A minibinder for a streptococcal DUF6881 protein

The target is a DUF6881 domain-containing protein from Streptococcus, and the sequence used may cover a single domain of it.

Target sequence: MKYYRTYWLQDKPDFPTWIFSEVGIDRLDTRRLEIFNNGSAKYFDSRTPFEIGVSQYPENLDELNDGGELFIKEITLEEFEEALSHYDLNSILS

Starting minibinder, 64 residues: RRRGGRIMTREERDEFLRLIREIARRKFPKNGVRANYYLALALDLIAQVDDPEDAREIIEEVFR

Predicted starting complex, target first:
């Protein structure tokens, strides 16, 4: 498994600003936490199968930064779990 | 641009969900972050619509 933190530079209200992702060897996400500018959050896992594993994360992360607005960085499992630990995941399951 | 007034069936909704996911994958095959965002946006907008023709127009607009 690989873990990523994405910052999305956007000027729109209610836009997801931070995204934490667990990505499998097939480069499809298996768990995801989205944090919005208004402080709300959404969580996705195998209970939301339509909204997970949609498209691959590139092996070369620079491909995501091509537009200059997505800033993705590899993080550890511990950093990913720490981010999730701030939320009641069942209550924000999308 | 509302055309009709009927409510989407469960099967029609499932077909639009599958269509949206396929379009998102095709549009962003190597950008899981953008694919996920536009999928969620389309789902939020379609949830506010009862007419399948309006739903189709929303999908076309989001993924233009």
């Amino acid at each position: 498994m690989k873990y990523y933190r994405t910052y999305w530079l956007q000027d729109k209200p209610d836009f997801p600003t931070w995204i934490f992702s667990e990505v499998g060897i097939d480069r499809l996400d298996t768990r995801r936490l989205e944090i919005f500018n208004n402080g709300s959050a959404k969580y996705f896992d195998s209970r939301t199968p339509f909204e997970i594993g949609v498209s691959q994360y590139p092996e070369n992360l620079d491909e995501l930064n091509d537009g200059g607005e997505l800033f993705i960085k590899e993080i550890t499992l511990e950093e990913f779990e720490e981010a999730l630990s701030h939320y009641d995941l069942n209550s924000i399951l999308s | 641009r509302r055309r009709g007034g009927r409510i989407m069936t469960r099967e029609e909704r499932d077909e639009f969900l599958r269509l949206i996911r396929e379009i998102a994958r095709r549009k962003f095959p190597k950008n899981g972050v953008r694919a996920n965002y536009y999928l969620a946006l389309a789902l939020d907008l379609i949830a506010q619509v009862d007419d399948p023709e309006d739903a189709r127009e929303i999908i076309e607009e989001v993924f233009r």

The site on the target runs from helical F50 and E51 through a loop spanning I52 to P58, and takes in strand residues such as W8, R32 and L70. The binder meets it with two helices and their connecting loop. Nothing here is measured: the structures and the effects on binding alike come from computational prediction. Each design applies its substitutions to the running best, initially the starting sequence.

1. The binder changes R to Y at position 21, P to Q at position 29 and N to Y at position 36. R21, in the first helix, hydrogen-bonds to the target backbone at F50, I52 and G53. Loop residue P29 grazes target S55 and Q56, and N36, in the second helix, rests against target R32. The sequence containing these substitutions is predicted to bind more loosely. No reliable pose emerges, but tyrosine probably cannot reproduce arginine's spread of hydrogen bonds.

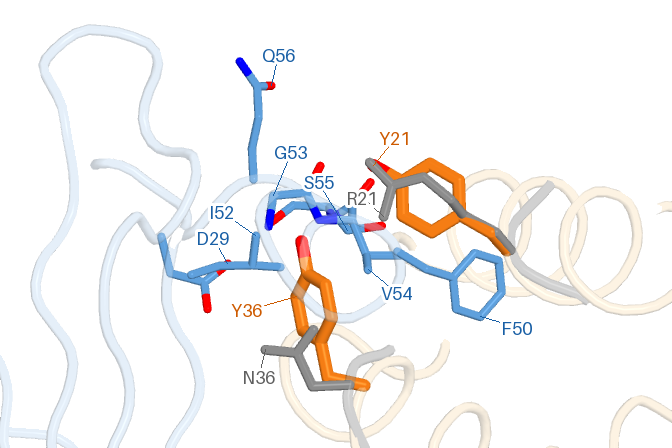
R to Y at 21 and N to Y at 36, overlaid on the earlier pose, with old side chains gray, new ones orange and target residues including D29, F50 and V54 blue. Each close-up shows one of several predicted models, with close polar atoms joined by dashes; only those that persist from model to model count as bonds in the text.

2. This design substitutes F to S at position 28 and Y to I at position 37. The backbone of loop residue F28 hydrogen-bonds to target S55, while Y37, in the second helix, lies against target W8 and F15. The pair makes for a worse predicted binder. Its placement is uncertain, though lost aromatic packing may contribute.

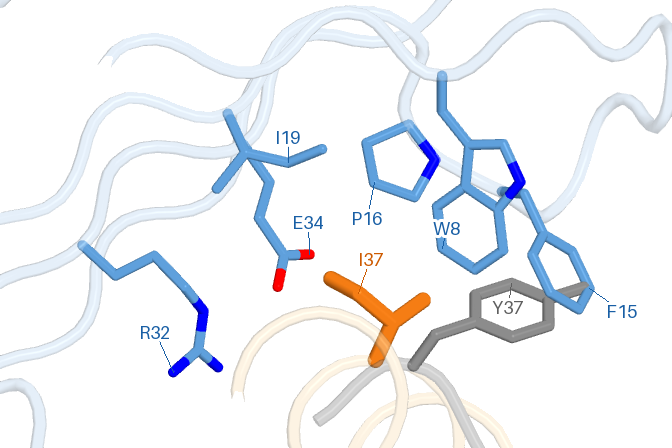
Y to I at 37, with target W8, F15 and I19.

3. The substitutions are L to I at position 17, in the first helix, and L to T at position 39, in the second. Both leucines touch target F50, and L39 also meets target E51. The variant's modelled engagement with the target intensifies greatly, and it becomes the running best. I17 keeps the F50 contact, while T39 and binder A35 now pack against target V54. The smaller threonine may let the helix settle closer to the target loop, but neither substitution is tested alone.

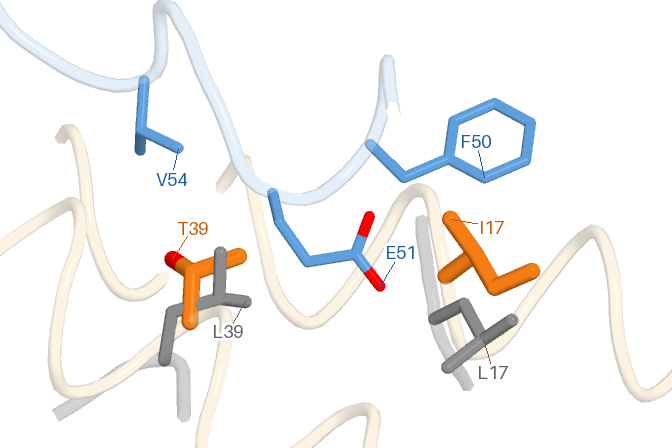
L to T at 39 and L to I at 17, with target F50, E51 and V54.

4. Next come K to G at position 30, R to K at position 34 and L to I at position 43. Loop residue K30 only skims the target. In the second helix, R34 contacts target W8 and L70 and forms a salt bridge with E69, while L43 touches target F50 and E51. With these substitutions, predicted binding appears enhanced, and all are carried into the running best. K34 and I43 preserve those contacts, and the G30 backbone hydrogen-bonds to target S55, perhaps helped by glycine's flexibility. Binder Y38 also gains packing against target W8.

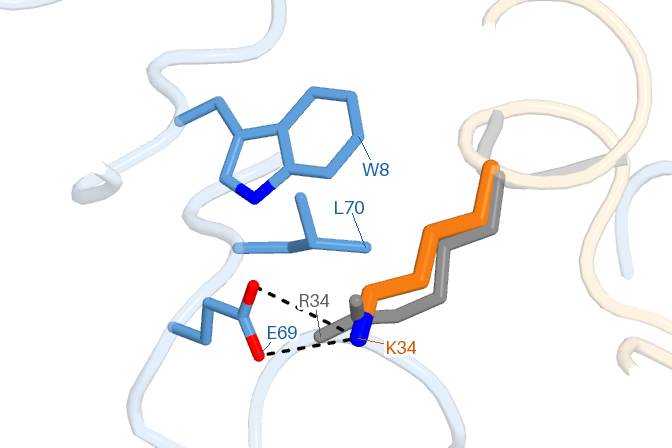
R to K at 34, with target W8, E69 and L70.

5. This design carries G to W at position 32, K to A at position 34 and I to Y at position 43. G32 opens the second helix and hydrogen-bonds, backbone to backbone, with target Q56. K34 pairs with target E69, and I43 touches target F50 and E51. The resulting sequence is predicted to bind far more loosely. No dependable pose is available, but crowding by the rings and removal of the salt bridge are plausible causes.

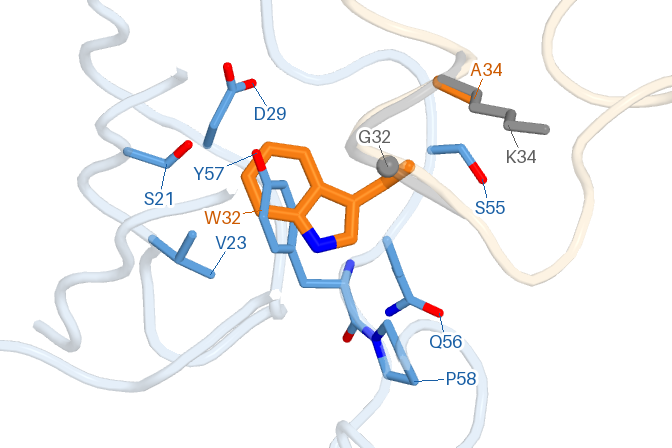
G to W at 32 and K to A at 34, overlaid on the earlier pose, with target S55, Q56 and Y57.

6. Here the changes are G to P at position 32 and A to L at position 35. G32 bonds to the backbone of target Q56, and A35 sits against target V54. Together they make for a much worse binder in the prediction. The bound arrangement is unresolved. Proline lacks a backbone amide hydrogen and leucine needs more room than alanine, so either could disturb a close approach.

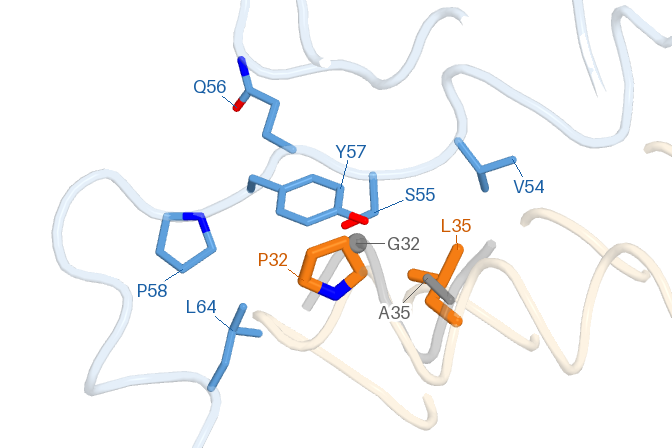
G to P at 32 and A to L at 35, with target V54, Q56 and Y57.

7. The substitutions are R to G at position 21, A to K at position 24 and V to L at position 33. R21 bonds to the target backbone, A24 in the same helix brushes target V54, and V33 in the second helix contacts target T6, Y57 and L70. The variant's computed engagement fades sharply. The pose shifts, neither G21 nor K24 holds a steady contact, and L33 trades target T6 for I19. Binder I17 also leaves target F50, suggesting that the first helix loses its anchorage.

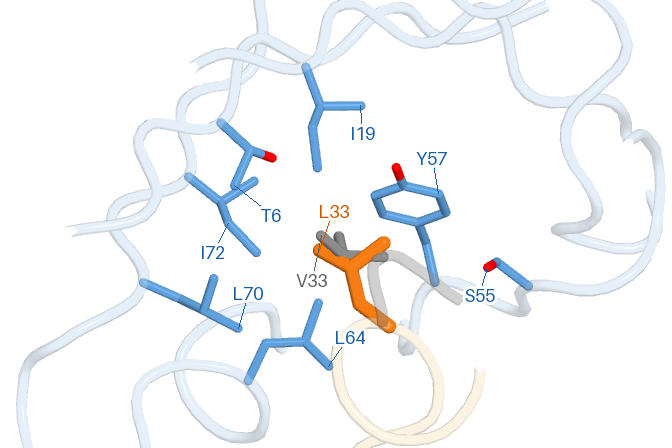
V to L at 33, with target T6, I19, Y57 and L70.

8. This design combines R to I at position 21 with N to A at position 36. R21 bonds to the target backbone around F50, while N36 hydrogen-bonds to target D29 and the backbone of V54. In the presence of both substitutions, predicted binding appears greatly diminished. The binder cannot be placed with confidence. Neither new side chain can form hydrogen bonds, which probably matters at these polar contacts.

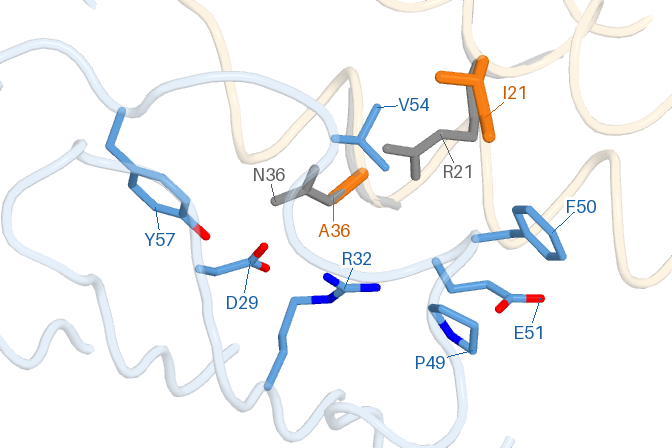
N to A at 36 and R to I at 21, with target D29, F50 and V54.

9. The binder changes R to E at position 25, N to G at position 31 and I to V at position 43. R25, in the first helix, leans on target V54, loop residue N31 on target L64, and I43 on target F50 and E51. This sequence is expected to bind much more loosely. Its contacts cannot be assigned, but every replacement is smaller and one reverses a charge, so packing and electrostatics may both suffer.

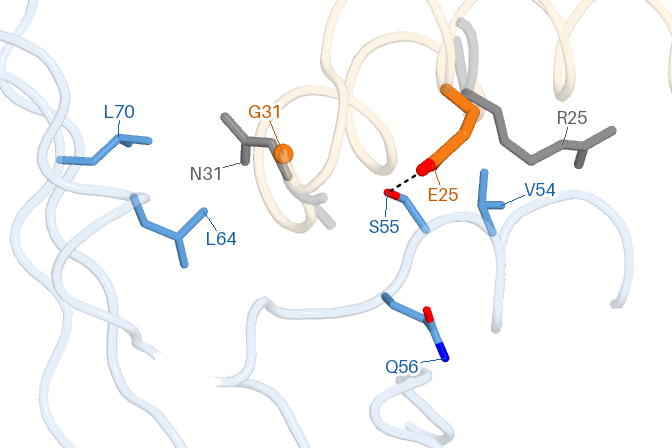
N to G at 31 and R to E at 25, with target V54, Q56 and L64.

10. The second helix receives K to Y at position 34, Y to I at position 38 and A to G at position 40. K34 contacts target W8, E69 and L70, Y38 touches target W8, and A40 meets target F44 and E51. The set makes for a far worse predicted binder. Y34 retains only W8, I38 has no lasting contact, and G40 just grazes E51. Thinner packing and the missing salt bridge probably share the cost.

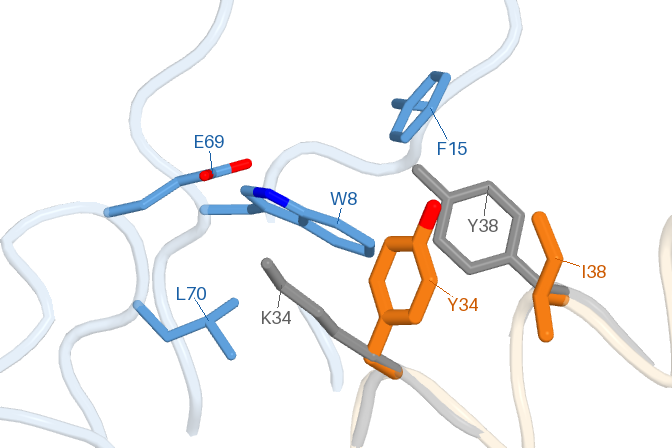
K to Y at 34 and Y to I at 38, with target W8, F15, E69 and L70.

11. The first helix receives I to L at position 17 and R to Y at position 21. Both old residues touch target F50, and R21 also bonds to the target backbone. The variant's modelled engagement falls steeply. L17 still meets F50, whereas Y21 only packs against target V54. The lost hydrogen bonds are the likelier cause, although the return to leucine may contribute.

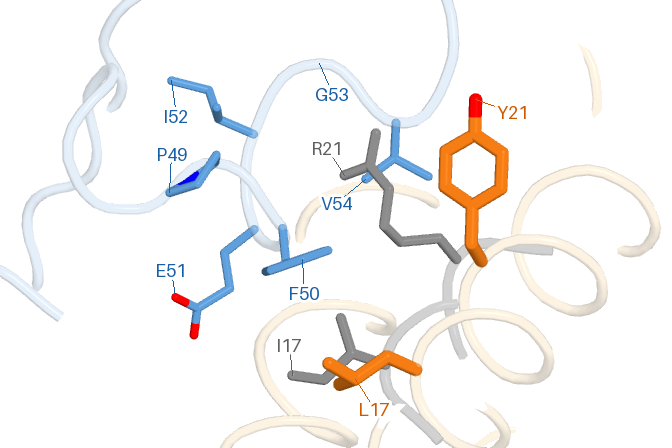
R to Y at 21 and I to L at 17, with target F50, I52, G53 and V54.

12. The substitutions are R to Q at position 21, N to H at position 31 and K to M at position 34. R21 bonds to the target backbone, N31 touches target L64, and K34 pairs with target E69. With these changes, predicted binding appears diminished. Q21 bonds to the backbone of target F50 but not I52 or G53, and M34 keeps its packing without the salt bridge. H31 adds a hydrogen bond to the backbone of L64, apparently too little to compensate.

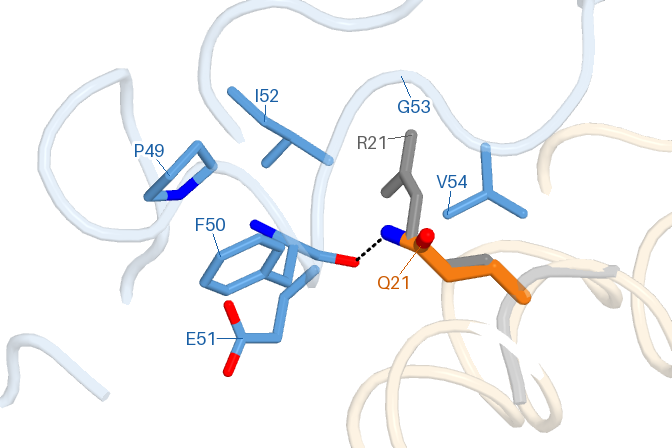
R to Q at 21, with target F50, I52 and G53.

13. This design has I to L at position 17, F to S at position 28 and A to R at position 35. I17 contacts target F50, F28 lightly touches target S55, and A35 lies against target V54. The sequence containing them is predicted to bind far less tightly. No trustworthy pose results, though a long, charged arginine may fit poorly where a methyl group meets valine.

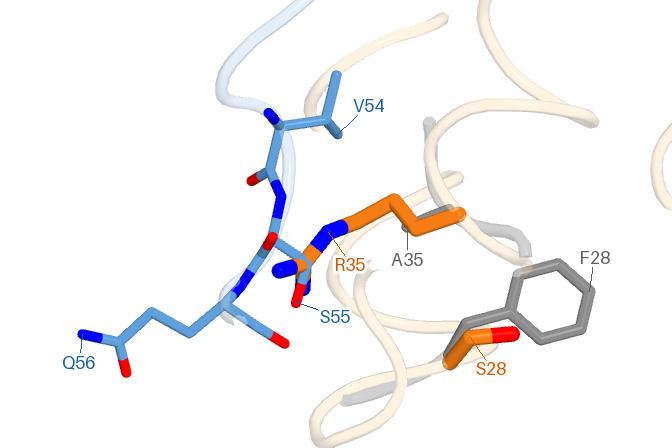
A to R at 35 and F to S at 28, overlaid on the earlier pose, with target V54, S55 and Q56.

14. The changes are R to T at position 21 and N to F at position 36. Both old residues hydrogen-bond to the target backbone, and N36 also bonds to target D29. Against the target, the pair is expected to make a much worse binder. The geometry remains uncertain. Threonine is probably too short to stand in for arginine, and phenylalanine offers D29 no hydrogen-bonding partner.

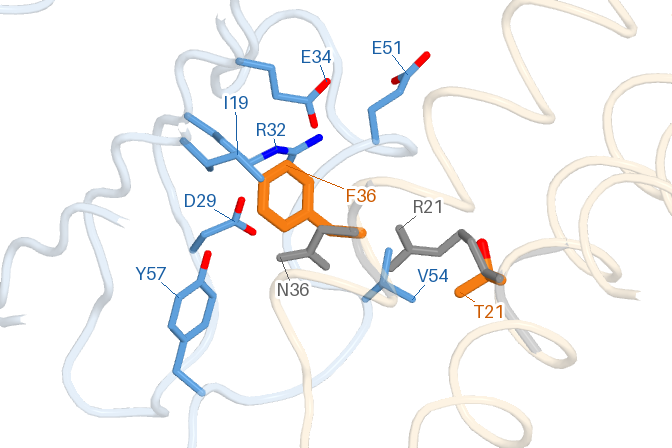
N to F at 36 and R to T at 21, overlaid on the earlier pose, with target D29, R32 and V54.

15. The binder takes G to S at position 32, K to M at position 34 and I to V at position 43. G32 bonds to target Q56, K34 pairs with target E69, and I43 touches target F50 and E51. The variant's predicted engagement fades markedly. S32 packs against target S55 and Y57 without the Q56 bond, M34 touches E69 with no salt bridge, and V43 keeps the same partners. Packing seems a poor replacement for these polar links.

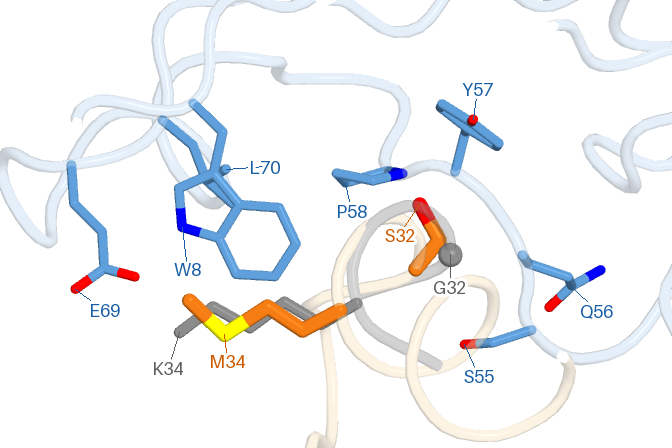
K to M at 34 and G to S at 32, with target W8, Q56, Y57 and E69.

16. This design pairs R to I at position 21 with A to S at position 35. Both old residues contact target V54, and R21 bonds to the neighbouring target backbone. In the presence of the pair, computed binding appears strongly diminished. No pose is convincing. Isoleucine cannot supply arginine's hydrogen bonds, and serine's hydroxyl may be ill suited to a nonpolar contact.

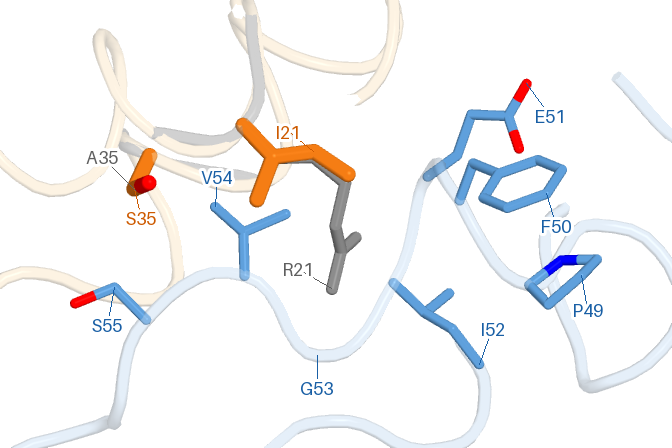
R to I at 21 and A to S at 35, overlaid on the earlier pose, with target F50, G53 and V54.

17. The substitutions are G to H at position 32 and D to W at position 44. G32 bonds to the backbone of target Q56, and D44, farther along the second helix, forms a salt bridge with target K42. The sequence containing both is predicted to bind far more loosely. Its position on the target is unclear, but histidine may crowd the target loop, and tryptophan has no charge to pair with K42.

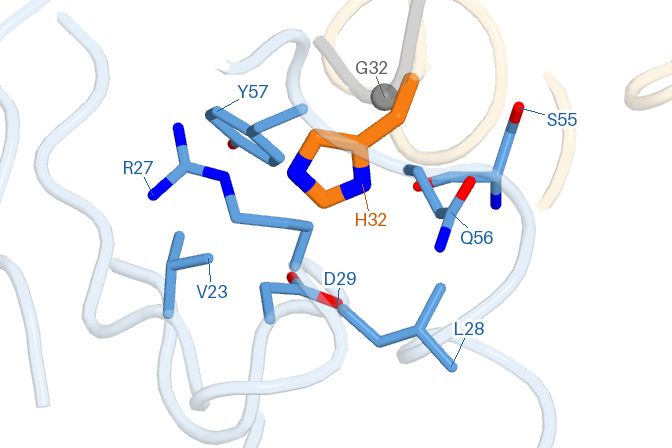
G to H at 32, overlaid on the earlier pose, with target D29, S55, Q56 and Y57.

The best design overall is design 4, predicted to bind far better than the start. It carries L to I at position 17, K to G at position 30, R to K at position 34, L to T at position 39 and L to I at position 43.

Final sequence: RRRGGRIMTREERDEFIRLIREIARRKFPGNGVKANYYTALAIDLIAQVDDPEDAREIIEEVFR

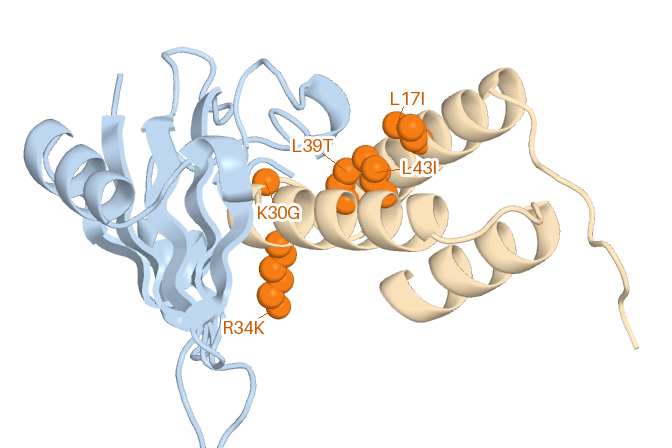
The final complex, with the target pale blue, the binder pale orange and side chains that differ from the start as orange spheres.

The predictions favor a binder that hydrogen-bonds to the target backbone from F50 to Q56 and packs closely around it. The main polar anchors on the binder are arginine at 21, with its long reach and multiple donors, glycine at 32, which lets the backbones meet, and asparagine at 36, which also engages target D29. Glycine at 30 adds a backbone bond to target S55. A positive side chain at 34 complements target E69, and a negative one at 44 complements target K42.

For packing, the favored binder has compact alanine and threonine at 35 and 39 against target V54, isoleucines at 17 and 43 against target F50, valine at 33 beside target Y57 and L70, and tyrosines at 37 and 38 against target W8. Because substitutions always come in groups, these individual roles are inferences. The predictions consistently disfavor designs that replace binder R21 or N36, add a side chain at 32, enlarge the alanine at 35 or remove the positive charge at 34.